A loop phenylalanine, the first of an adjacent pair, marks the site on this DUF3299 domain-containing protein from Gammaproteobacteria. The site is rich in aromatic rings and prolines, and also includes a short acidic stretch. The binder is a helical miniprotein of 64 residues. Every structure and binding outcome here is a prediction, and nothing has been measured.

Target sequence: MQNLFNLLFFSLALWSPLASSQDQGDVLEVDWVDLLSKADLDAIMNPPELTHDGYGWQDQLVESGEGEDYLKAMQSSDVNPDLVNKRILIPGFIVPTAYNDERKVTEFFLVPFFGACIHLPPPPPNQIIYVTYERGVQLDNFYDAHVVNGMLTSEMVENELATSAYRLEAEGVSLYSY

Starting binder: LLGRLRDIFVEHPGNPRDNPRPIAERLARASGRDVDEVERRLEEAFDRHQSPWFAVIAVAKELD

Co-folded model of the target and the binder:
């Protein structure tokens, strides 16, 4: 029966992901706080009460059992699922991990503030993005912020510098303009 | 307010714990709040949070 054969062809073509992919043109402008899970944001907003002197307050949290959610948020790799598999645009600072033959940065961690993973402890894994950019970006200094856009995915990437819960395949990297 | 945090840290790359005034001015302008009040909130938040990043997030959310 050729009609059943033709109907299957048309039905498969109509349900093709190609039709849904026509709506992929939008780029979401993202803040680093948007990458927190809801639970981690709530934990940050409700820090445990401690003594005013602040000495050993992390030890106080462990011993008291208070602030378990806060301690988790400080090291969390929980992602925001609404941003996974989305094209995003986000500014940050580049921590290089690989260069091409032209001495352009092709792989890097993107971090929300300068000095993270260098002079300061790394942010939580859900506040770091591991970026790949085959074209490479010329990095004139580490103090320059950049805007990165591309496809965001959830992937654990770890090395001696940091652990990231997000990966981005960059479509563009440009100098941040004030 | 929270949608502007990405710009605040980029425009003020130093550790906000050491010099909170520029960040306080930006948050105050964005929220319509008094800058001295915002700076006081930041300083209090730095005492509660080991991460200066978490401190700024917390204050920005409270002002929002």
């Amino acid at each position: 029966m050729q009609n059943l054969f033709n109907l299957l062809f048309f039905s498969l073509a109509l349900w093709s992901p190609l039709a849904s992919s026509q709506d992929q043109g939008d780029v979401l402008e993202v803040d680093w706080v948007d990458l927190l899970s809801k639970a981690d944001l709530d934990a940050i907003m409700n820090p445990p009460e401690l003594t005013h002197d602040g000495y050993g307050w992390q030890d106080q949290l462990v011993e008291s059992g208070e602030g378990e959610d806060y301690l988790k948020a400080m090291q969390s790799s929980d992602v925001n699922p609404d941003l996974v598999n989305k094209r995003i645009l986000i500014p940050g600072f580049i921590v290089p991990t690989a260069y091409n033959d032209e001495r352009k940065v092709t792989e890097f961690f993107l971090v929300p503030f300068f000095g993270a993973c260098i002079h300061l402890p790394p942010p939580p894994p859900n506040q770091i993005i591991y970026v790949t950019y085959e074209r490479g970006v010329q990095l004139d200094n580490f103090y320059d912020a950049h805007v990165v856009n591309g496809m965001l995915t959830s992937e654990m990437v770890e090395n001696e510098l940091a652990t990231s819960a997000y990966r981005l395949e960059a479509e563009g990297v440009s100098l941040y303009s004030y | 307010l929270l949608g502007r945090l990405r710009d605040i840290f980029v425009e003020h790359p130093g550790n906000p714990r050491d010099n909170p005034r520029p960040i306080a001015e930006r948050l105050a302008r964005a929220s319509g709040r008094d800058v001295d009040e915002v700076e006081r909130r930041l300083e209090e938040a730095f005492d509660r949070h080991q991460s200066p990043w978490f401190a700024v997030i917390a204050v920005a959310k409270e002002l929002d």

The binder's helix 1 runs from the target's acidic E29 and D31 past P91 and F93 to Y176 and Y178. Its helix 4 and the preceding loop cover a largely nonpolar target surface that includes I44, Y70, M74 and F113. Each round modifies the template, meaning the best design so far.

Round 1 makes the change R6→K in helix 1, where the arginine forms a salt bridge with target E29, hydrogen-bonds to the V30 backbone and lies against D31 and P91. Predicted affinity rises, and K6 enters the template. Lysine gives up the V30 bond but retains the salt bridge, the packing and a hydrogen bond from its own backbone to D31. It also rests against E29, so the slimmer cation may fit this acidic stretch more comfortably.

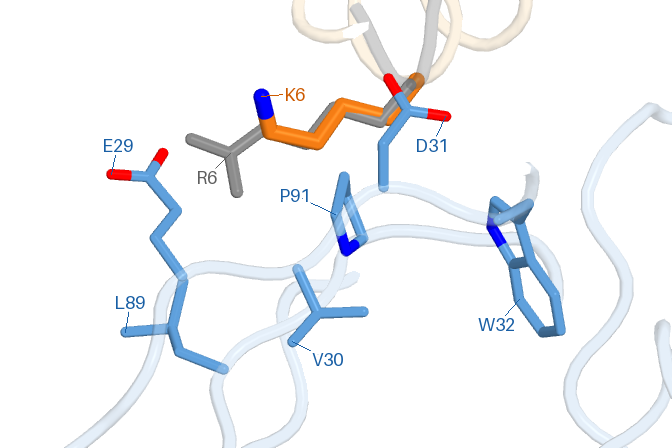
R6→K, with the old side chain in gray, the new one in orange, and target residues including E29, V30, D31 and P91 in blue. The close-ups each come from a single predicted structure, whose polar contacts are dashed; some don't hold up in repeat predictions, and the text doesn't count them.

Round 2 tries V10→I at a helix 1 position nestled among target P91, F93, A145 and Y176. Predicted affinity is essentially unchanged, and the template keeps valine. Isoleucine adds packing against target Y178, but binder E11 loses its hydrogen bond to Y176 and binder R48 leaves target P47, so gains and losses may cancel.

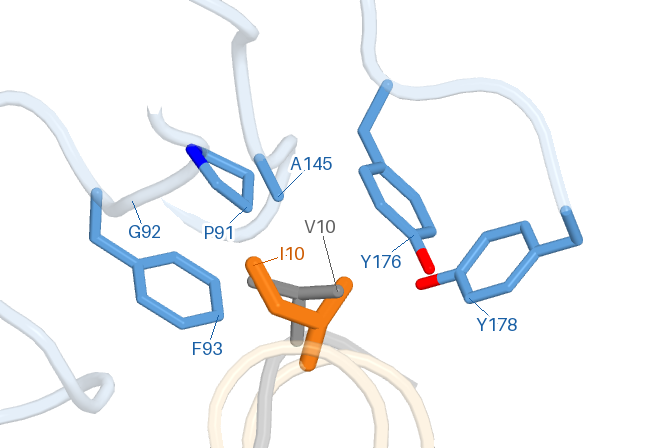
V10→I among target P91, F93, A145, Y176 and Y178.

In round 3, R4→Q replaces a helix 1 arginine that only grazes target D31. The variant underperforms in silico. Glutamine is just as peripheral, while binder K61 gains contact with target L41 and binder E11 loses its bond to target Y176. Removing a positive charge near the acidic stretch could contribute, but the local contacts do not explain the result.

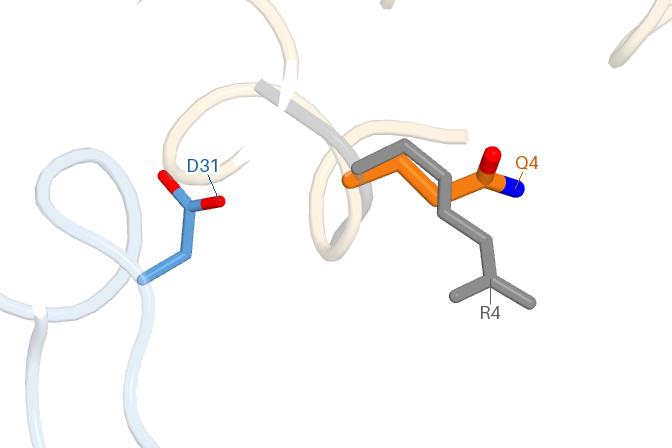
R4→Q beside target D31.

Round 4 introduces F9→R in helix 1, where the phenylalanine leans on target F113. The change is predicted to diminish binding. The variant cannot be placed reliably on the target, plausibly because a charged group is a poor substitute for ring-to-ring packing.

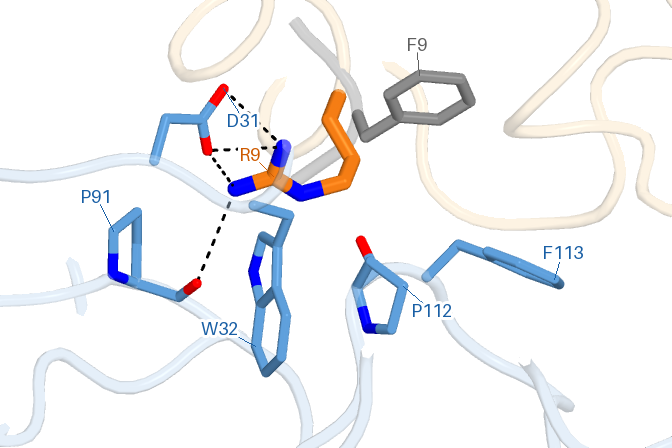
F9→R with target W32, P91, P112 and F113.

Round 5 tests H49→M in the loop before helix 4. The histidine touches target I44, P47 and Y70, and hydrogen-bonds to Y70. Predicted affinity falls. Methionine still reaches P47 and Y70 but loses I44 and the hydrogen bond, and binder R48 parts from P47. A polar ring seems to serve here better than a flexible nonpolar chain.

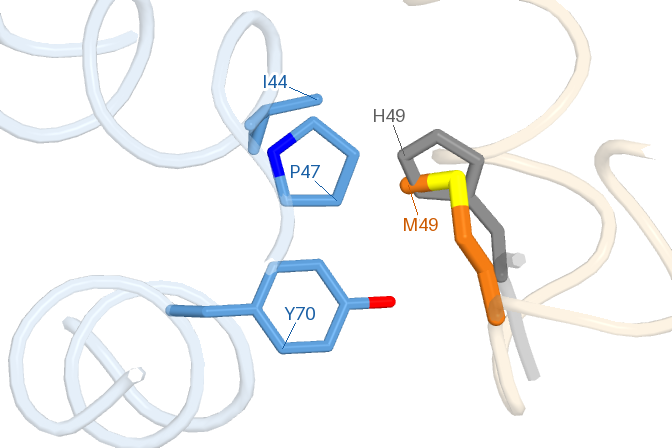
H49→M near target I44, P47 and Y70.

Round 6 combines R4→K/K6→Y, altering both the arginine at the fringe of target D31 and the lysine that engages target E29, D31 and P91. The pair underperforms in silico and yields no dependable model of the complex. Tyrosine cannot form the E29 salt bridge, and its ring may be too bulky, though neither change can be blamed alone.

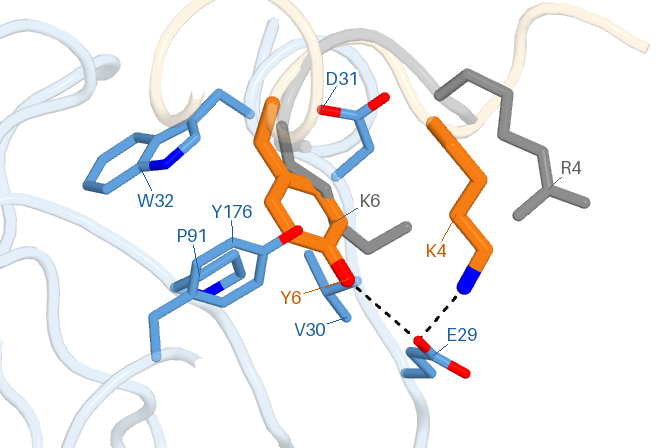
R4→K/K6→Y with target E29, D31, W32, P91 and Y176.

In round 7, F54→Q replaces the helix 4 ring seated among target I44, Y70, A73, M74 and P124. Predicted affinity falls sharply. The binder's placement becomes uncertain, probably because a polar amide neither fills this hydrophobic pocket nor repays the cost of shedding its water.

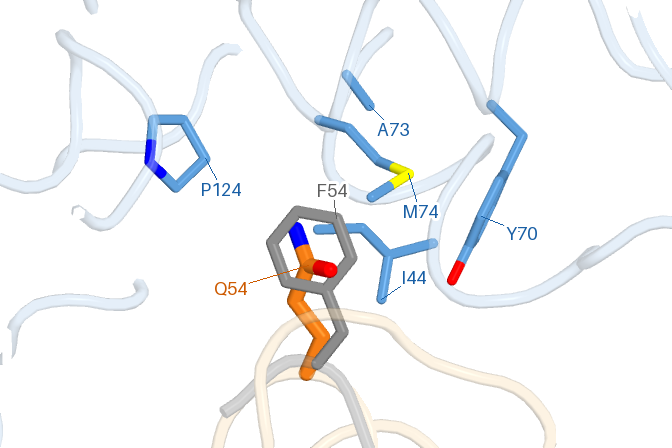
F54→Q, with the variant overlaid on the earlier design's pose, among target I44, Y70, A73, M74 and P124.

Round 8 makes K61→F further along helix 4, where lysine rests against target M45. This is predicted to diminish binding greatly, and no trustworthy arrangement emerges. Although methionine often pairs well with aromatic rings, this position may need a narrow, flexible chain whose charged tip can stay in solvent.

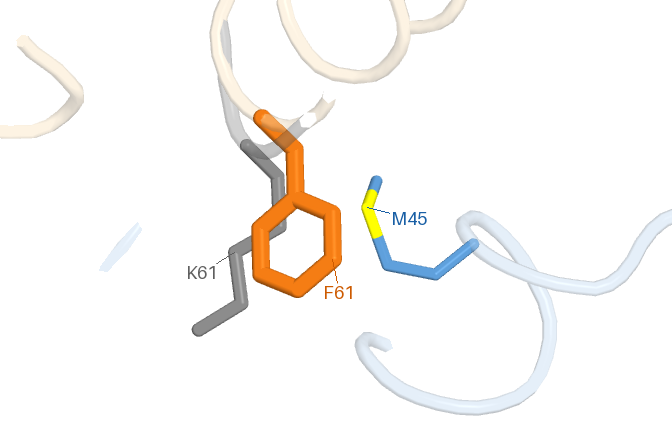
K61→F beside target M45.

Round 9 applies F54→M/K61→M to the pocket-filling ring and the lysine on target M45. The variant underperforms badly in silico, with a geometry too uncertain to read. Hydrophobicity alone may be unable to replace the ring's shape at position 54, but the lost lysine could also be responsible.

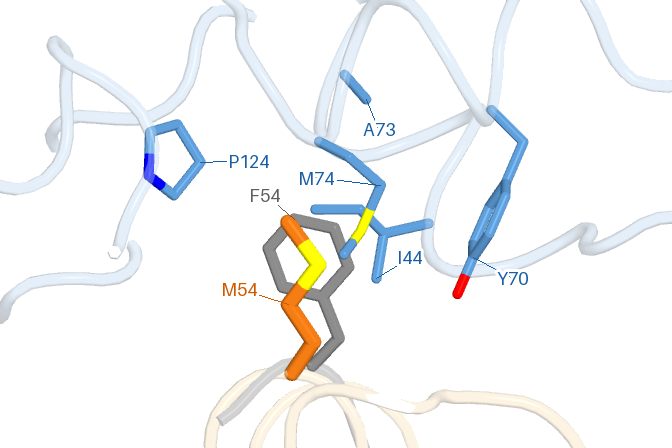
F54→M among target I44, Y70, A73, M74 and P124.

Round 10 brings P13→F to the loop after helix 1, where proline lightly brushes target F93 and F114. Predicted affinity falls. The new ring meets target F114 and Y143, but the binder shifts, breaking its K6 salt bridge to E29 and its L5 backbone hydrogen bond to D31. Accommodating the ring apparently costs helix 1 part of its hold on the acidic stretch.

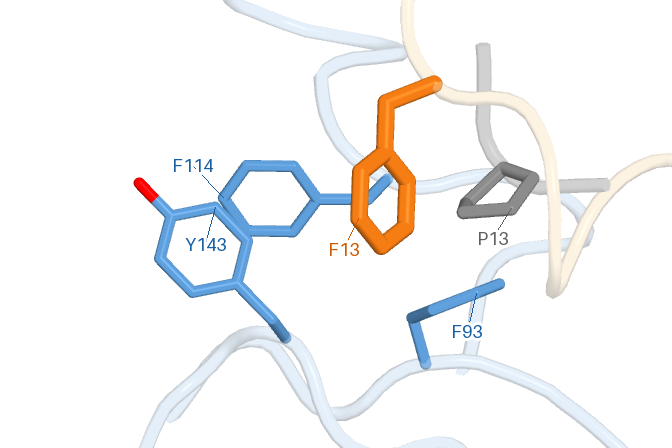
P13→F with target F93, F114 and Y143.

In round 11, E11→F removes a helix 1 glutamate that hydrogen-bonds to target Y176 and lies against Y178. The substitution is predicted to diminish binding. Phenylalanine leaves those tyrosines and merely skims target F93 and F113, while binder K6 loses its packing against target E29. A specific polar contact seems to be traded for very little.

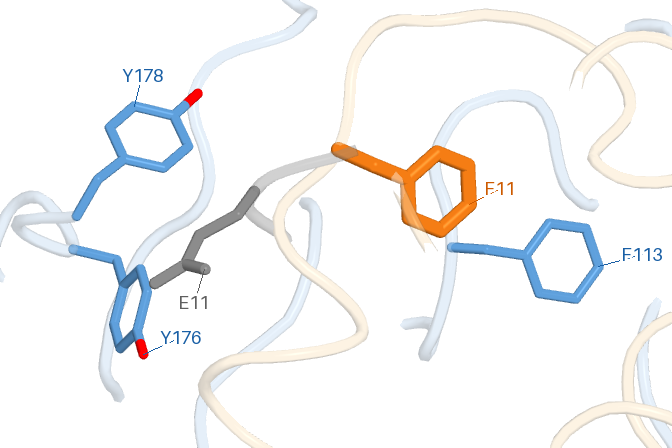
E11→F with target F113, Y176 and Y178.

Round 12 tries A58→G at a helix 4 alanine in marginal contact with target I44 and M45. Predicted affinity falls steeply, and the complex is no longer modelled with confidence. So slight a contact hardly explains the loss. More likely, glycine loosens the helix that presents binder F54 and K61.

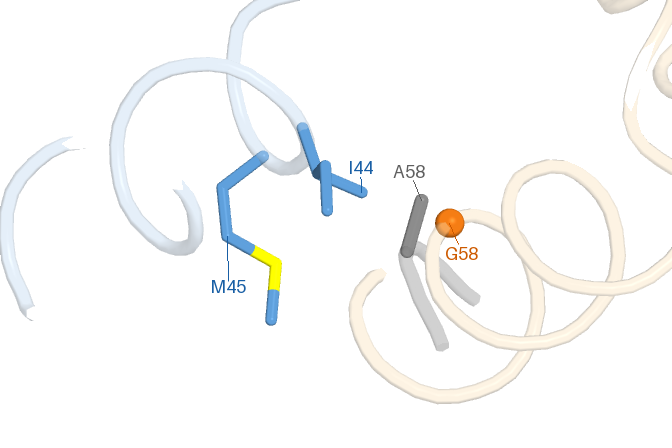
A58→G near target I44 and M45.

Round 13 pairs K6→I/Q50→G. The lysine contacts target E29, D31 and P91, and the loop glutamine lies against target W57 and M74. The variant performs about as well as the template in silico, and neither change is kept. Isoleucine exchanges the polar contacts for packing on target P91, G92 and F93, while glycine gives up W57 and M74 and makes a backbone hydrogen bond to target Y70. Binder V10 also loses target A145, and binder E11 its bond to Y176. The new nonpolar packing may offset these losses, but the two changes cannot be separated.

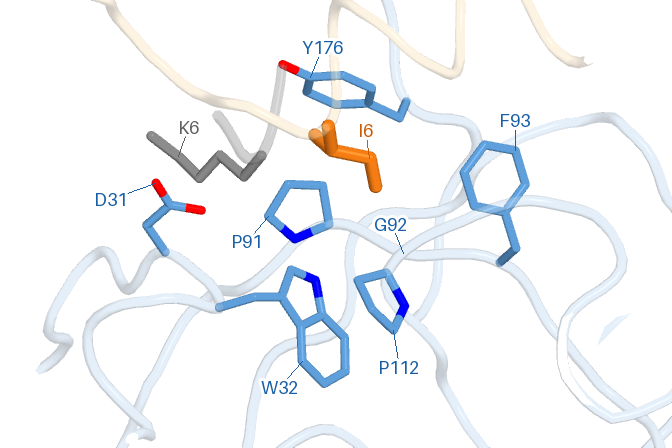
K6→I with target D31, P91, G92 and F93.

Round 14 makes L2→F near the start of helix 1, where leucine touches target V33. This design underperforms in silico. The ring finds no partner beyond V33, and binder K6 loses its packing against target E29, suggesting that the extra bulk disturbs the helix's fit.

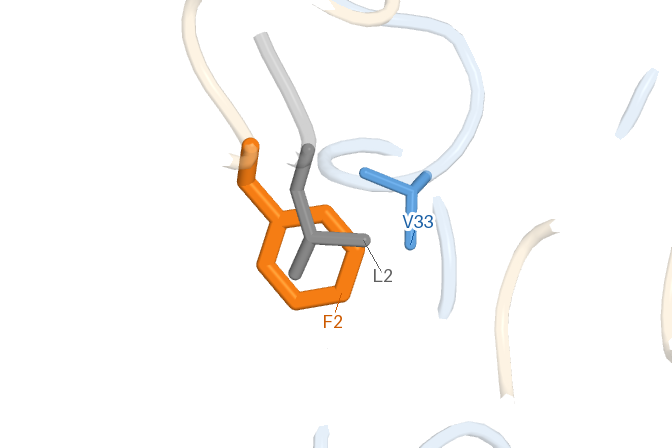
L2→F beside target V33.

Round 15 combines P13→G/W53→Y. The proline sits at the edge of target F93 and F114, while the helix 4 tryptophan contacts target W32, P112 and F113 and hydrogen-bonds to Q127. Together the changes are predicted to boost binding, and both join the template. Glycine remains peripheral. Tyrosine loses W32 but keeps P112, F113 and the hydrogen bond, and now also packs against Q127. The smaller ring may sit better, the loop may relax, or both.

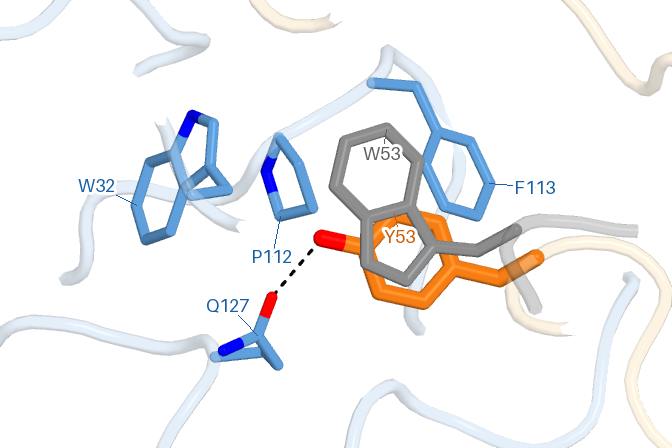
W53→Y with target W32, P112, F113 and Q127.

In round 16, Q50→P replaces the glutamine that rests on target W57 and M74 and, in this template, bonds through its backbone to Y70. The variant outperforms in silico and becomes the template. Proline nestles against W57, Y70 and M74 without that hydrogen bond. Elsewhere, binder N15 gains target H119 and binder H49 loses target I44. The proline ring probably suits these aromatic neighbors and may stiffen the entry to helix 4.

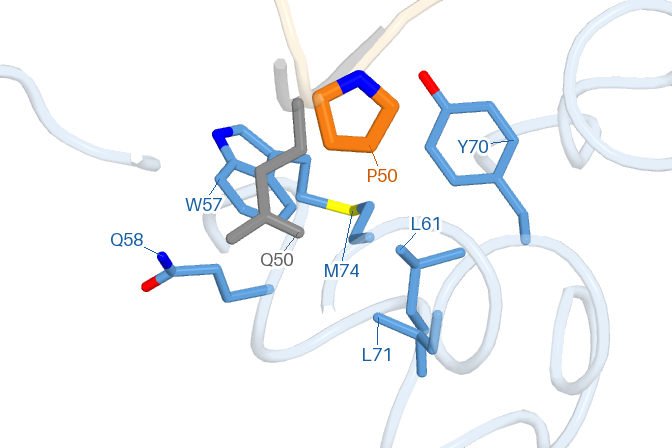
Q50→P with target W57, Q58, Y70 and M74.

Round 17 tests P16→M at a binder loop position with no consistent target contact. Predicted affinity rises, and the change is kept. Methionine reaches target F113, while binder N15 lets go of target H119. The long nonpolar side chain likely helps by covering more of the F113 ring.

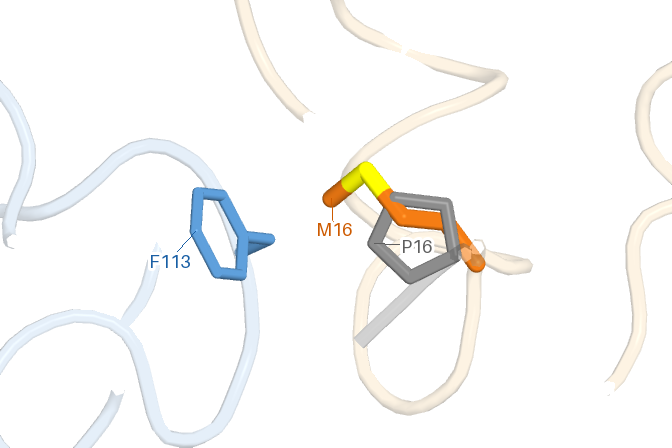
P16→M beside target F113.

The best design overall is that of round 17, carrying R6→K/P13→G/P16→M/Q50→P/W53→Y. It far outperforms the starting binder in silico, and its interface is predicted with confidence.

Final binder: LLGRLKDIFVEHGGNMRDNPRPIAERLARASGRDVDEVERRLEEAFDRHPSPYFAVIAVAKELD

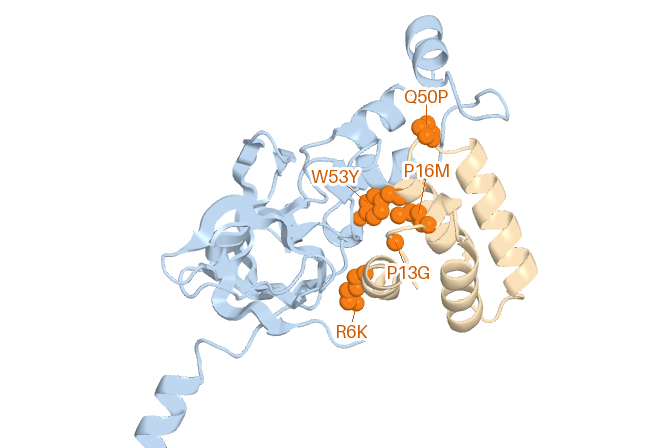
The final complex, with the target in pale blue, the binder in pale orange and the side chains that differ from the start as orange spheres.

The predictions favor a binder that covers the target's nonpolar surface with closely fitting side chains. They prefer phenylalanine at binder position 54, in the pocket formed by target I44, Y70, A73, M74 and P124, with proline at 50 against target W57 and a hydrogen-bonding histidine at 49 beside target Y70. Around target F113, they favor binder F9, M16 and a hydrogen-bonding aromatic at 53, where tyrosine's advantage is seen only together with G13. Alanine at binder position 58 and lysine at 61 appear to matter more than their modest contacts suggest.

Along helix 1, the models favor lysine at 6 for target E29 and D31, although isoleucine is tolerated alongside G50. They accept valine or isoleucine at 10 against target P91 and F93, prefer glutamate at 11 for target Y176, and retain arginine at 4. The changes to avoid, by these predictions, are polar replacements for binder F9 or F54, glycine at 58 within helix 4, and bulky phenylalanine rings at binder positions 2, 11, 13 and 61.